# Tuning a nanobody against a DUF3291 protein

The target is a DUF3291 domain-containing protein from Bacteroidota, or possibly one domain of it. Its site combines a helix with a neighbouring exposed strand.

Target sequence: MIISTTELRVKDLLQLPLFFRLSKASVEQARRAPGNLQVSVRGTLLSGMTLTAWKDEASMMAYRNSGAHAEAMRNLKKVTRRYRTIWYEADGIPNWKEARQKLLQKPFREF

The binder is a nanobody of 122 residues, starting from this sequence: QVQLVESGGGLVQPGGSLRLSCAASGFIFDIFYMGWYRQAPGKQRELVARFFDDGGTLYADSVKGRFTISGDNAKNTVYLQMNSLKPEDTAVYYCNADVLLRGSFFSTDNYWGQGTQVTVSS

Here is the predicted structure of the unmutated complex.
């Protein structure tokens, strides 16, 4: 299976409504996406982390490149101060401590 | 602290039917979906079906037309009607729920039942 983990921080409080709407729609899309095995979210007001599990890389990429997630990506610079993401092959779904440790291998992209 | 209680597994002949039930209890704020996964010996756990909070459904290709998922959102309960059972359907069936965490607007977690055995054999 493929594990994808993303961490992001909201641009500022003015962008919070749009950021939240885009994030909610992306999560809803993931729950219904072909090949999705799990969606988990952790967050505070200004930051969030998502963990998604996928049958294969093709399923994950089809989700990322379509629908609400594609719209969210087009708005990323507007609503996001910084983010980082990683995906990798795994035999099971990690806990949040393990998922965060994988994310630490990736630098943030700043906007 | 969400608990999932499964029932309805058992032994059945090929072509037979079973109905699984799962009820969620505890401190539940919102459930985004409830669903069923299965795991055969020596195989990875696979998604069978999901029932969403808006009444929508999703099925694995291997069970389409034979299995029907339904739910009662007022009771936080999901049902899996399994018809035309085949030996390949033999597995432990796990109930699963994706739930908003207590005291959060954003954070979610997945909860799992203990599993119920389904055996399809002559």
């Amino acid at each position: 299976m493929i594990i994808s983990t993303t961490e992001l921080r909201v641009k500022d409080l003015l962008q919070l409504p749009l950021f939240f709407r885009l994030s909610k729609a992306s999560v809803e899309q993931a729950r219904r996406a072909p090949g999705n095995l799990q969606v988990s979210v952790r967050g505070t007001l200004l930051s969030g982390m998502t963990l998604t599990a996928w049958k294969d890389e093709a399923s994950m990429m089809a989700y990322r490149n379509s629908g609400a997630h594609a719209e969210a990506m087009r708005n990323l610079k507007k609503v996001t101060r910084r983010y980082r993401t990683i995906w990798y092959e795994a035999d099971g779904i990690p806990n949040w401590k393990e998922a965060r440790q994988k994310l630490l291998q990736k630098p943030f992209r700043e906007f | 602290q969400v608990q999932l209680v499964e029932s309805g597994g058992g032994l059945v002949q090929p072509g037979g039917s079973l109905r699984l039930s799962c009820a969620a209890s505890g401190f539940i704020f919102d459930i985004f979906y409830m669903g069923w996964y299965r795991q055969a010996p020596g195989k990875q756990r696979e998604l069978v079906a999901r029932f969403f909070d808006d009444g929508g459904t999703l099925y694995a290709d291997s069970v389409k037309g034979r299995f029907t998922i339904s739910g009662d959102n007022a009771k936080n309960t999901v049902y899996l009607q399994m018809n035309s059972l085949k030996p390949e359907d033999t597995a432990v069936y796990y109930c699963n729920a994706d739930v908003l965490l207590r005291g959060s607007f954003f954070s979610t977690d997945n909860y799992w039942g203990q599993g119920t055995q389904v055996t399809v054999s002559s």

Numbering runs sequentially along each chain, without an antibody scheme. The binder's CDR1 and CDR2 loops initially meet the target's helical Arg31 and Arg32, while CDR3 follows the target's strand from Gln38 to Thr44.

All structures and outcomes here are computed predictions, judged at the interface rather than measured. Each step makes substitutions in the reference, the best design so far. Substituted residues always belong to the binder, and their contact partners to the target.

## S104R and S107D

In CDR3, Ser104 has no lasting contact, while Ser107 lies against Arg42 and hydrogen-bonds to the Gly43 backbone. What do S104R and S107D bring?

The variant ranks lower. Asp107 keeps both contacts and adds a salt bridge to Arg42, while Arg104 finds no partner. These contacts do not explain the decline.

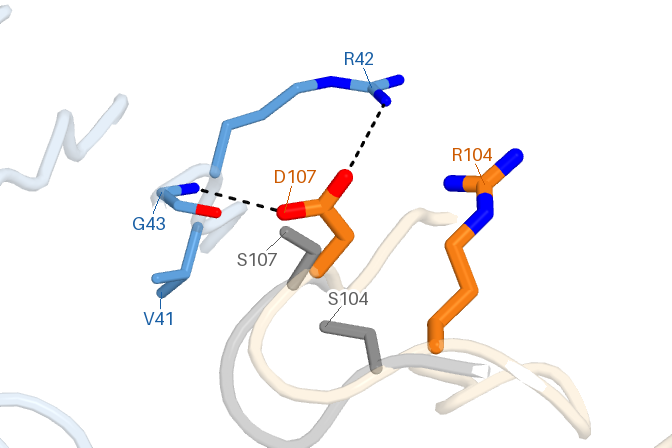
S107D and S104R near target Val41, Arg42 and Gly43, with old side chains gray, new ones orange and target residues blue. Dashes in these pictures mark polar contacts in a single prediction; the text follows the consensus of the predictions, so the two can differ.

## F52L and D98G

Phe52 in CDR2 rests on Arg31 and Arg32, and Asp98 in CDR3 forms a salt bridge with Arg31. How do F52L and D98G fare?

They are inferior by the score. Leu52 still touches both arginines, but Gly98 holds nothing. Binder Asp53 picks up Arg31, while binder Asp109 loses its salt bridge to Arg42. Removing the polar side chain at 98 may loosen CDR3.

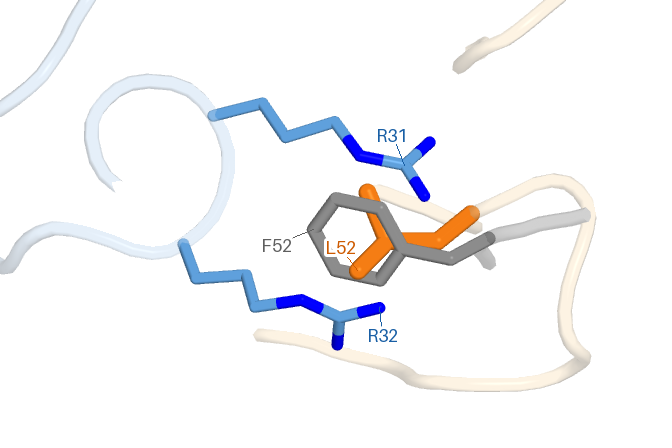
F52L beside target Arg31 and Arg32.

## D98N and F105P

Asp98 pairs with Arg31, whereas Phe105 in CDR3 has no regular partner. What follows from D98N and F105P?

This design ranks higher and becomes the reference. Asn98 hydrogen-bonds to both Arg31 and the Val39 backbone, plausibly because an amide can donate as well as accept. Binder Asp109 gains bonds to Ser40 and Trp96. Pro105 makes no persistent contact but may stiffen the loop, so either substitution could be responsible.

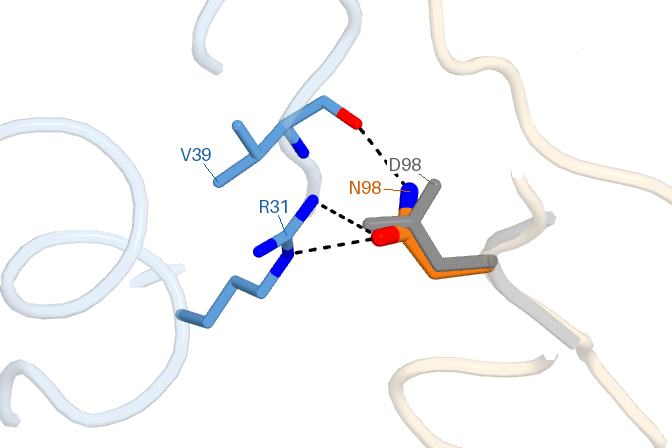
D98N with target Arg31 and Val39.

## F52I, T108S and D109E

Phe52 covers Arg31 and Arg32. In CDR3, Thr108 bonds to the Val41 backbone, and Asp109 engages Ser40, Trp96 and Arg42. Where do the chemically conservative F52I, T108S and D109E lead?

The variant ranks far lower, and the prediction cannot place it reliably. Losing the ring at 52 or the methyl group at 108 may spoil the fit, though no contacts are available to check.

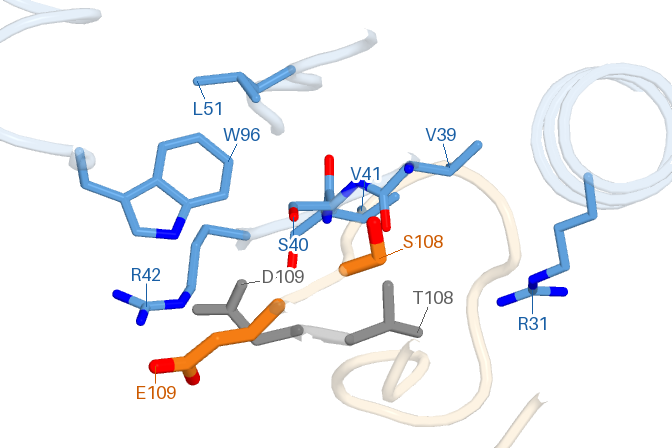
T108S and D109E laid onto the earlier pose, near target Arg31, Val39 to Arg42 and Trp96.

## F32V, F52S, L101Y and F106L

Phe32 in CDR1 touches Arg31, and Phe52 touches Arg31 and Arg32. In CDR3, Leu101 meets Arg42, and Phe106 meets Phe20, Gly43 and Thr44. What happens with F32V, F52S, L101Y and F106L?

The result is far inferior by the score, with no trustworthy binding geometry. Three rings leave together, probably removing flat surfaces that suit arginine and phenylalanine partners.

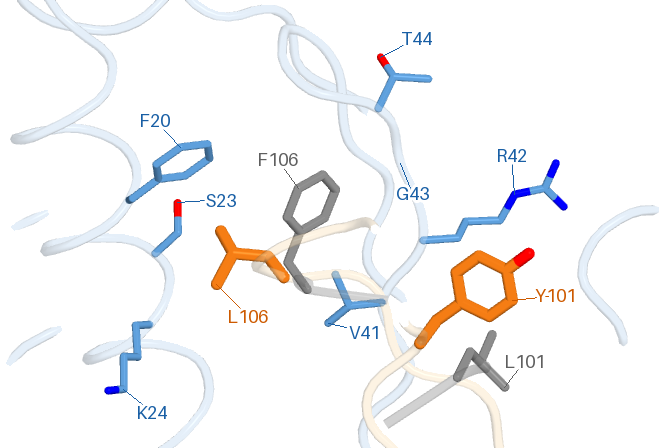
F106L and L101Y near target Phe20, Ser23, Lys24 and Val41 to Thr44.

## F32L and F106L

Phe32 leans on Arg31, and Phe106 on Phe20, Gly43 and Thr44. Can leucine stand in for both, through F32L and F106L?

The pair ranks lower. Leu32 only grazes Arg31, and Leu106 shifts toward the helix, meeting Phe20, Ser23 and Lys24. Binder Asp109 loses its bonds to Ser40 and Trp96. Leucine is hydrophobic too, but perhaps lacks the necessary reach.

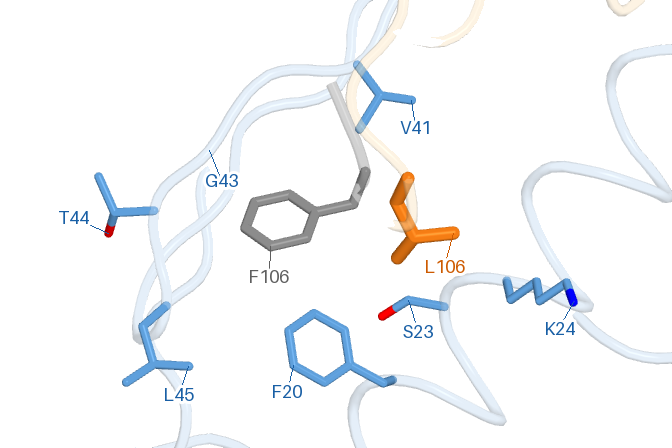
F106L among target Phe20, Ser23, Lys24, Gly43 and Thr44.

## N98I and S107V

Asn98 bonds to Arg31 and the Val39 backbone, while Ser107 touches Arg42 and bonds to the Gly43 backbone. How does the site take N98I and S107V?

The design ranks far lower and has no dependable placement. Neither new side chain can hydrogen-bond, which may leave polar target groups covered but unsatisfied.

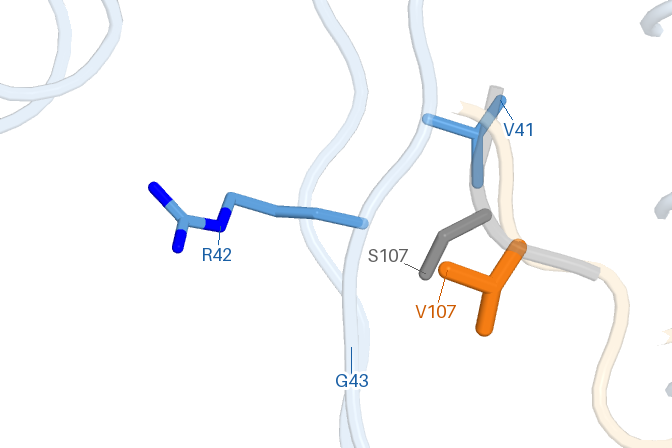
S107V beside target Val41, Arg42 and Gly43.

## S107K and D109Q

Ser107 contacts Arg42 and Gly43, and Asp109 contacts Ser40, Trp96 and Arg42. What is the effect of S107K and D109Q, which make CDR3 more positive?

The ranking is essentially level, so the reference stays. Lys107 lies against Arg42, and Gln109 loses all regular contact. Binder Phe32 and Tyr33 gain bonds to Arg31 and Val39 respectively, perhaps compensating. The salt bridge from 109 appears dispensable.

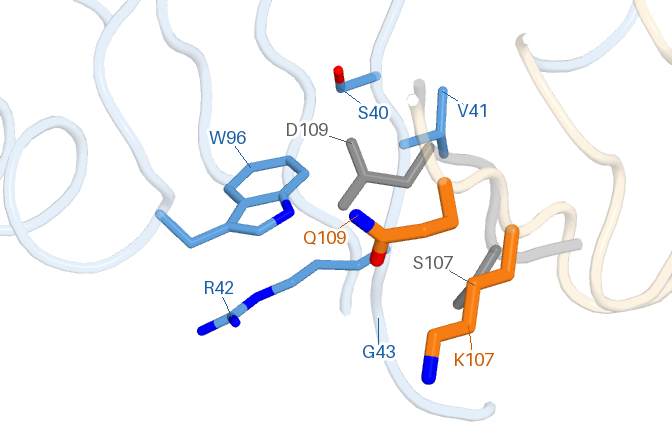
S107K and D109Q near target Ser40 to Gly43 and Trp96.

## L58Y and F106L

Leu58 in CDR2 rests on Arg32, and Phe106 on Phe20, Gly43 and Thr44. What comes of moving a ring with L58Y and F106L?

The variant is inferior by the score. Tyr58 leaves Arg32, while Leu106 touches Phe20 and Lys24. Binder Asp53 gains a salt bridge to Arg32, but several CDR3 contacts with Arg42 disappear. Poorer packing at either position could be the cause.

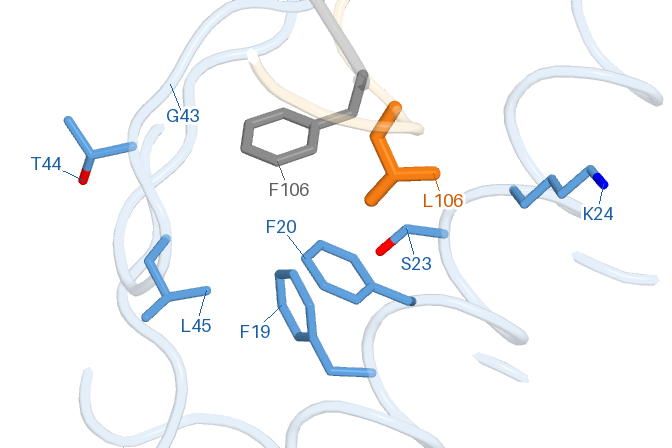
F106L near target Phe19, Phe20, Ser23, Lys24 and Gly43 to Leu45.

## L58T and S107R

Leu58 touches Arg32, and Ser107 sits by Arg42 and Gly43. How do L58T and S107R compare with the reference?

They rank lower. Thr58 fails to hold Arg32, and Arg107 presses a positive charge against Arg42. Repulsion may contribute, but Lys107 was tolerated, so the lost packing at 58 is also a candidate.

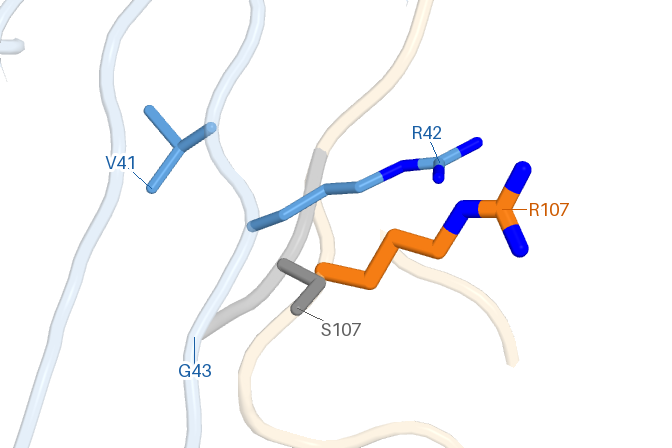
S107R beside target Val41, Arg42 and Gly43.

## F32M, Y33T and F52L

Phe32 and Tyr33 in CDR1 join Phe52 around Arg31, with Phe52 also reaching Arg32. What do F32M, Y33T and F52L do here?

The design ranks far lower, and its position on the target is uncertain. Aromatic faces suit arginine's flat, charged end, so removing all three likely dismantles an anchor.

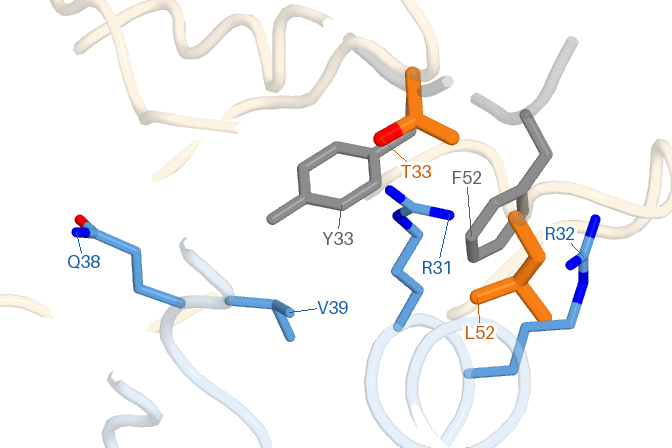
F52L and Y33T laid onto the earlier pose, near target Arg31, Arg32, Gln38 and Val39.

## F32L and N110T

Phe32 touches Arg31. Asn110 in CDR3 lies against Gln38 and bonds to Ser40 and the Val39 backbone. Where do F32L and N110T land?

They are far inferior by the score. Leu32 still touches Arg31, and Thr110 keeps Gln38 and Ser40 but loses the Val39 bond. Binder Leu58 and Leu101 also lose their arginine contacts. Threonine may be too short, although its effect is not isolated.

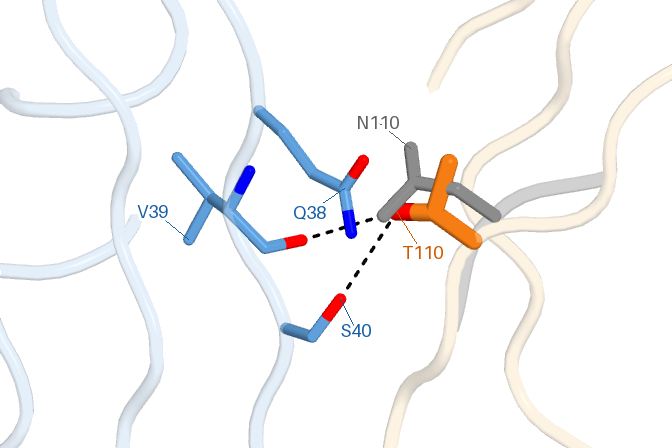
N110T with target Gln38, Val39 and Ser40.

## F29S, D53S and S104R

Phe29 in CDR1 and Ser104 have no lasting partners, and Asp53 in CDR2 only brushes Arg32. What results from F29S, D53S and S104R?

The variant ranks higher and is the new reference. Neither serine engages the target, and Arg104 sits near the like-charged Arg42. Binder Phe106 gains a backbone bond to Gly43, while binder Leu101 and Ser107 leave Arg42. The contacts offer no clear explanation.

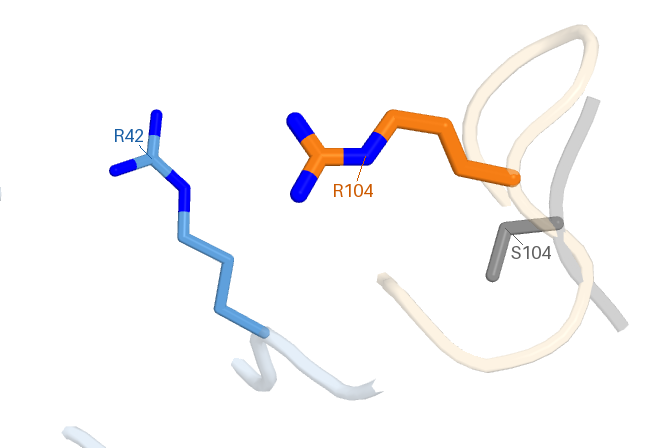
S104R near target Arg42.

## D30R, L101G, S107D and D109E

Asp30 in CDR1 and Leu101 hold no target residue, Ser107 bonds to the Gly43 backbone, and Asp109 bonds to Trp96. How do D30R, L101G, S107D and D109E perform?

Superior by the score, this design becomes the reference. Arg30, Gly101 and Glu109 make no persistent contacts, while Asp107 rests on Val41 and Arg42. Binder Arg104 now touches Phe20 and Gly43 and bonds to the Arg42 backbone, as binder Phe106 leaves Gly43 and Thr44.

Glycine may let the loop resettle. Arg104 and Asp107 ranked lower together in the first step, so their value seems to depend on context.

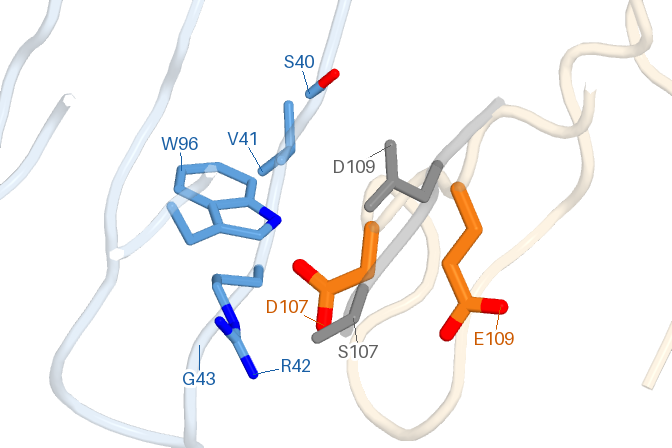
S107D and D109E near target Ser40 to Gly43 and Trp96.

## Y33K, N98P and D107E

Tyr33 touches Arg31, Asn98 bonds to Arg31 and Val39, and Asp107 lies on Val41 and Arg42. What follows Y33K, N98P and D107E?

The variant ranks far lower, without a credible docking arrangement. Lysine could repel Arg31, and proline cannot reproduce asparagine's hydrogen bonds.

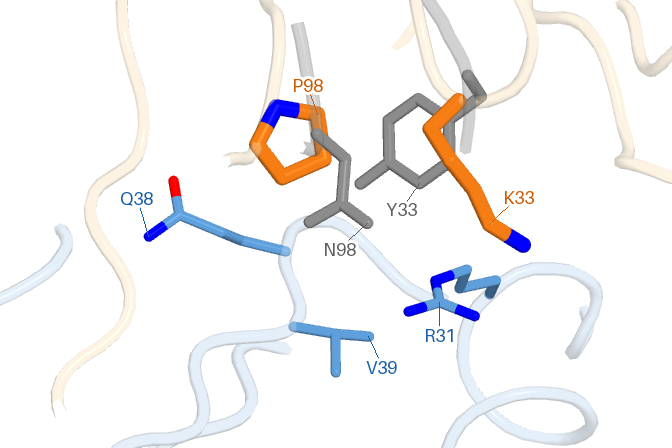
Y33K and N98P laid onto the earlier pose, near target Arg31, Gln38 and Val39.

## F32W, R50Y, F52L and T108D

Phe32 and Phe52 flank Arg31. Arg50 in CDR2 bonds to Asn36 and the backbones of Arg31 and Leu37, and Thr108 to the backbones of Val39 and Val41. How do F32W, R50Y, F52L and T108D fare?

They are far inferior by the score, and no reliable complex emerges. Tyrosine probably cannot replace arginine's several donors, and aspartate cannot donate as threonine's hydroxyl does.

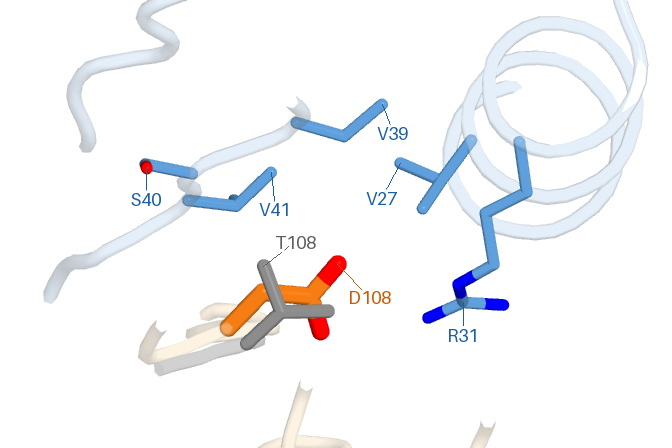
T108D laid onto the earlier pose, near target Val27, Arg31 and Val39 to Val41.

## Y33Q, F52K, D54Q and F106W

Tyr33 and Phe52 surround Arg31, Asp54 in CDR2 forms a salt bridge with Arg32, and Phe106 nestles among Phe19, Phe20, Ser23, Lys24 and Val41. What do Y33Q, F52K, D54Q and F106W yield?

The design ranks far lower and cannot be placed with confidence. The target's arginines face fewer rings and more positive charge, and tryptophan may crowd the patch around 106.

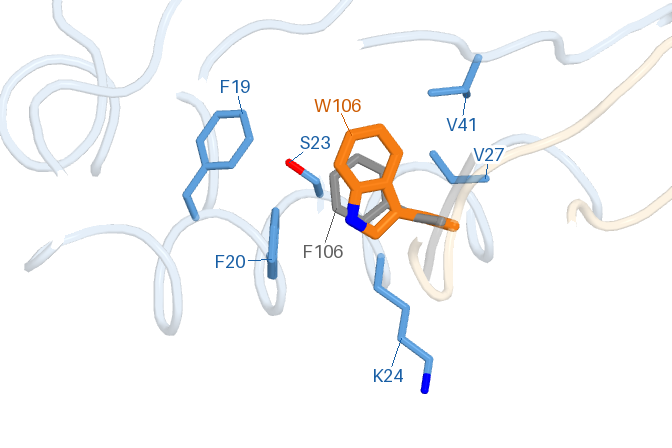
F106W among target Phe19, Phe20, Ser23, Lys24, Val27 and Val41.

## What the target wants

The best design carries F29S, D30R, D53S, D98N, L101G, S104R, F105P, S107D and D109E. It ranks far higher than the start, and its interface is confidently predicted.

Final sequence: QVQLVESGGGLVQPGGSLRLSCAASGFISRIFYMGWYRQAPGKQRELVARFFSDGGTLYADSVKGRFTISGDNAKNTVYLQMNSLKPEDTAVYYCNANVLGRGRPFDTENYWGQGTQVTVSS

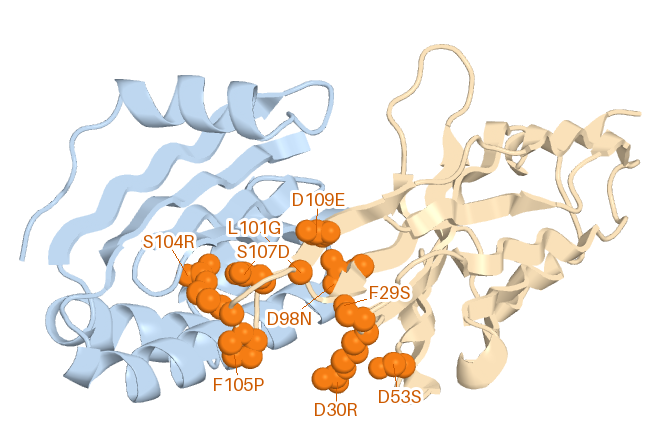
The final complex, with the target pale blue, the binder pale orange and side chains changed from the start as orange spheres.

Around target Arg31 and Arg32, the predictions favor aromatic rings at binder positions 32, 33 and 52, supported by Leu58 and the acidic Asp54. Along the target's strand, they favor side chains that hydrogen-bond to backbone: the binder's Tyr37, Arg50, Asn98, Thr108 and Asn110. Near target Phe20, they favor Phe106, with Pro105 and Arg104 alongside. Binder positions 107 and 109 look more permissive.

Because the substitutions came in groups, these preferences are inferences. The predictions argue against stripping rings from around Arg31, removing backbone hydrogen bonds, or assuming that an extra salt bridge is enough to improve a design.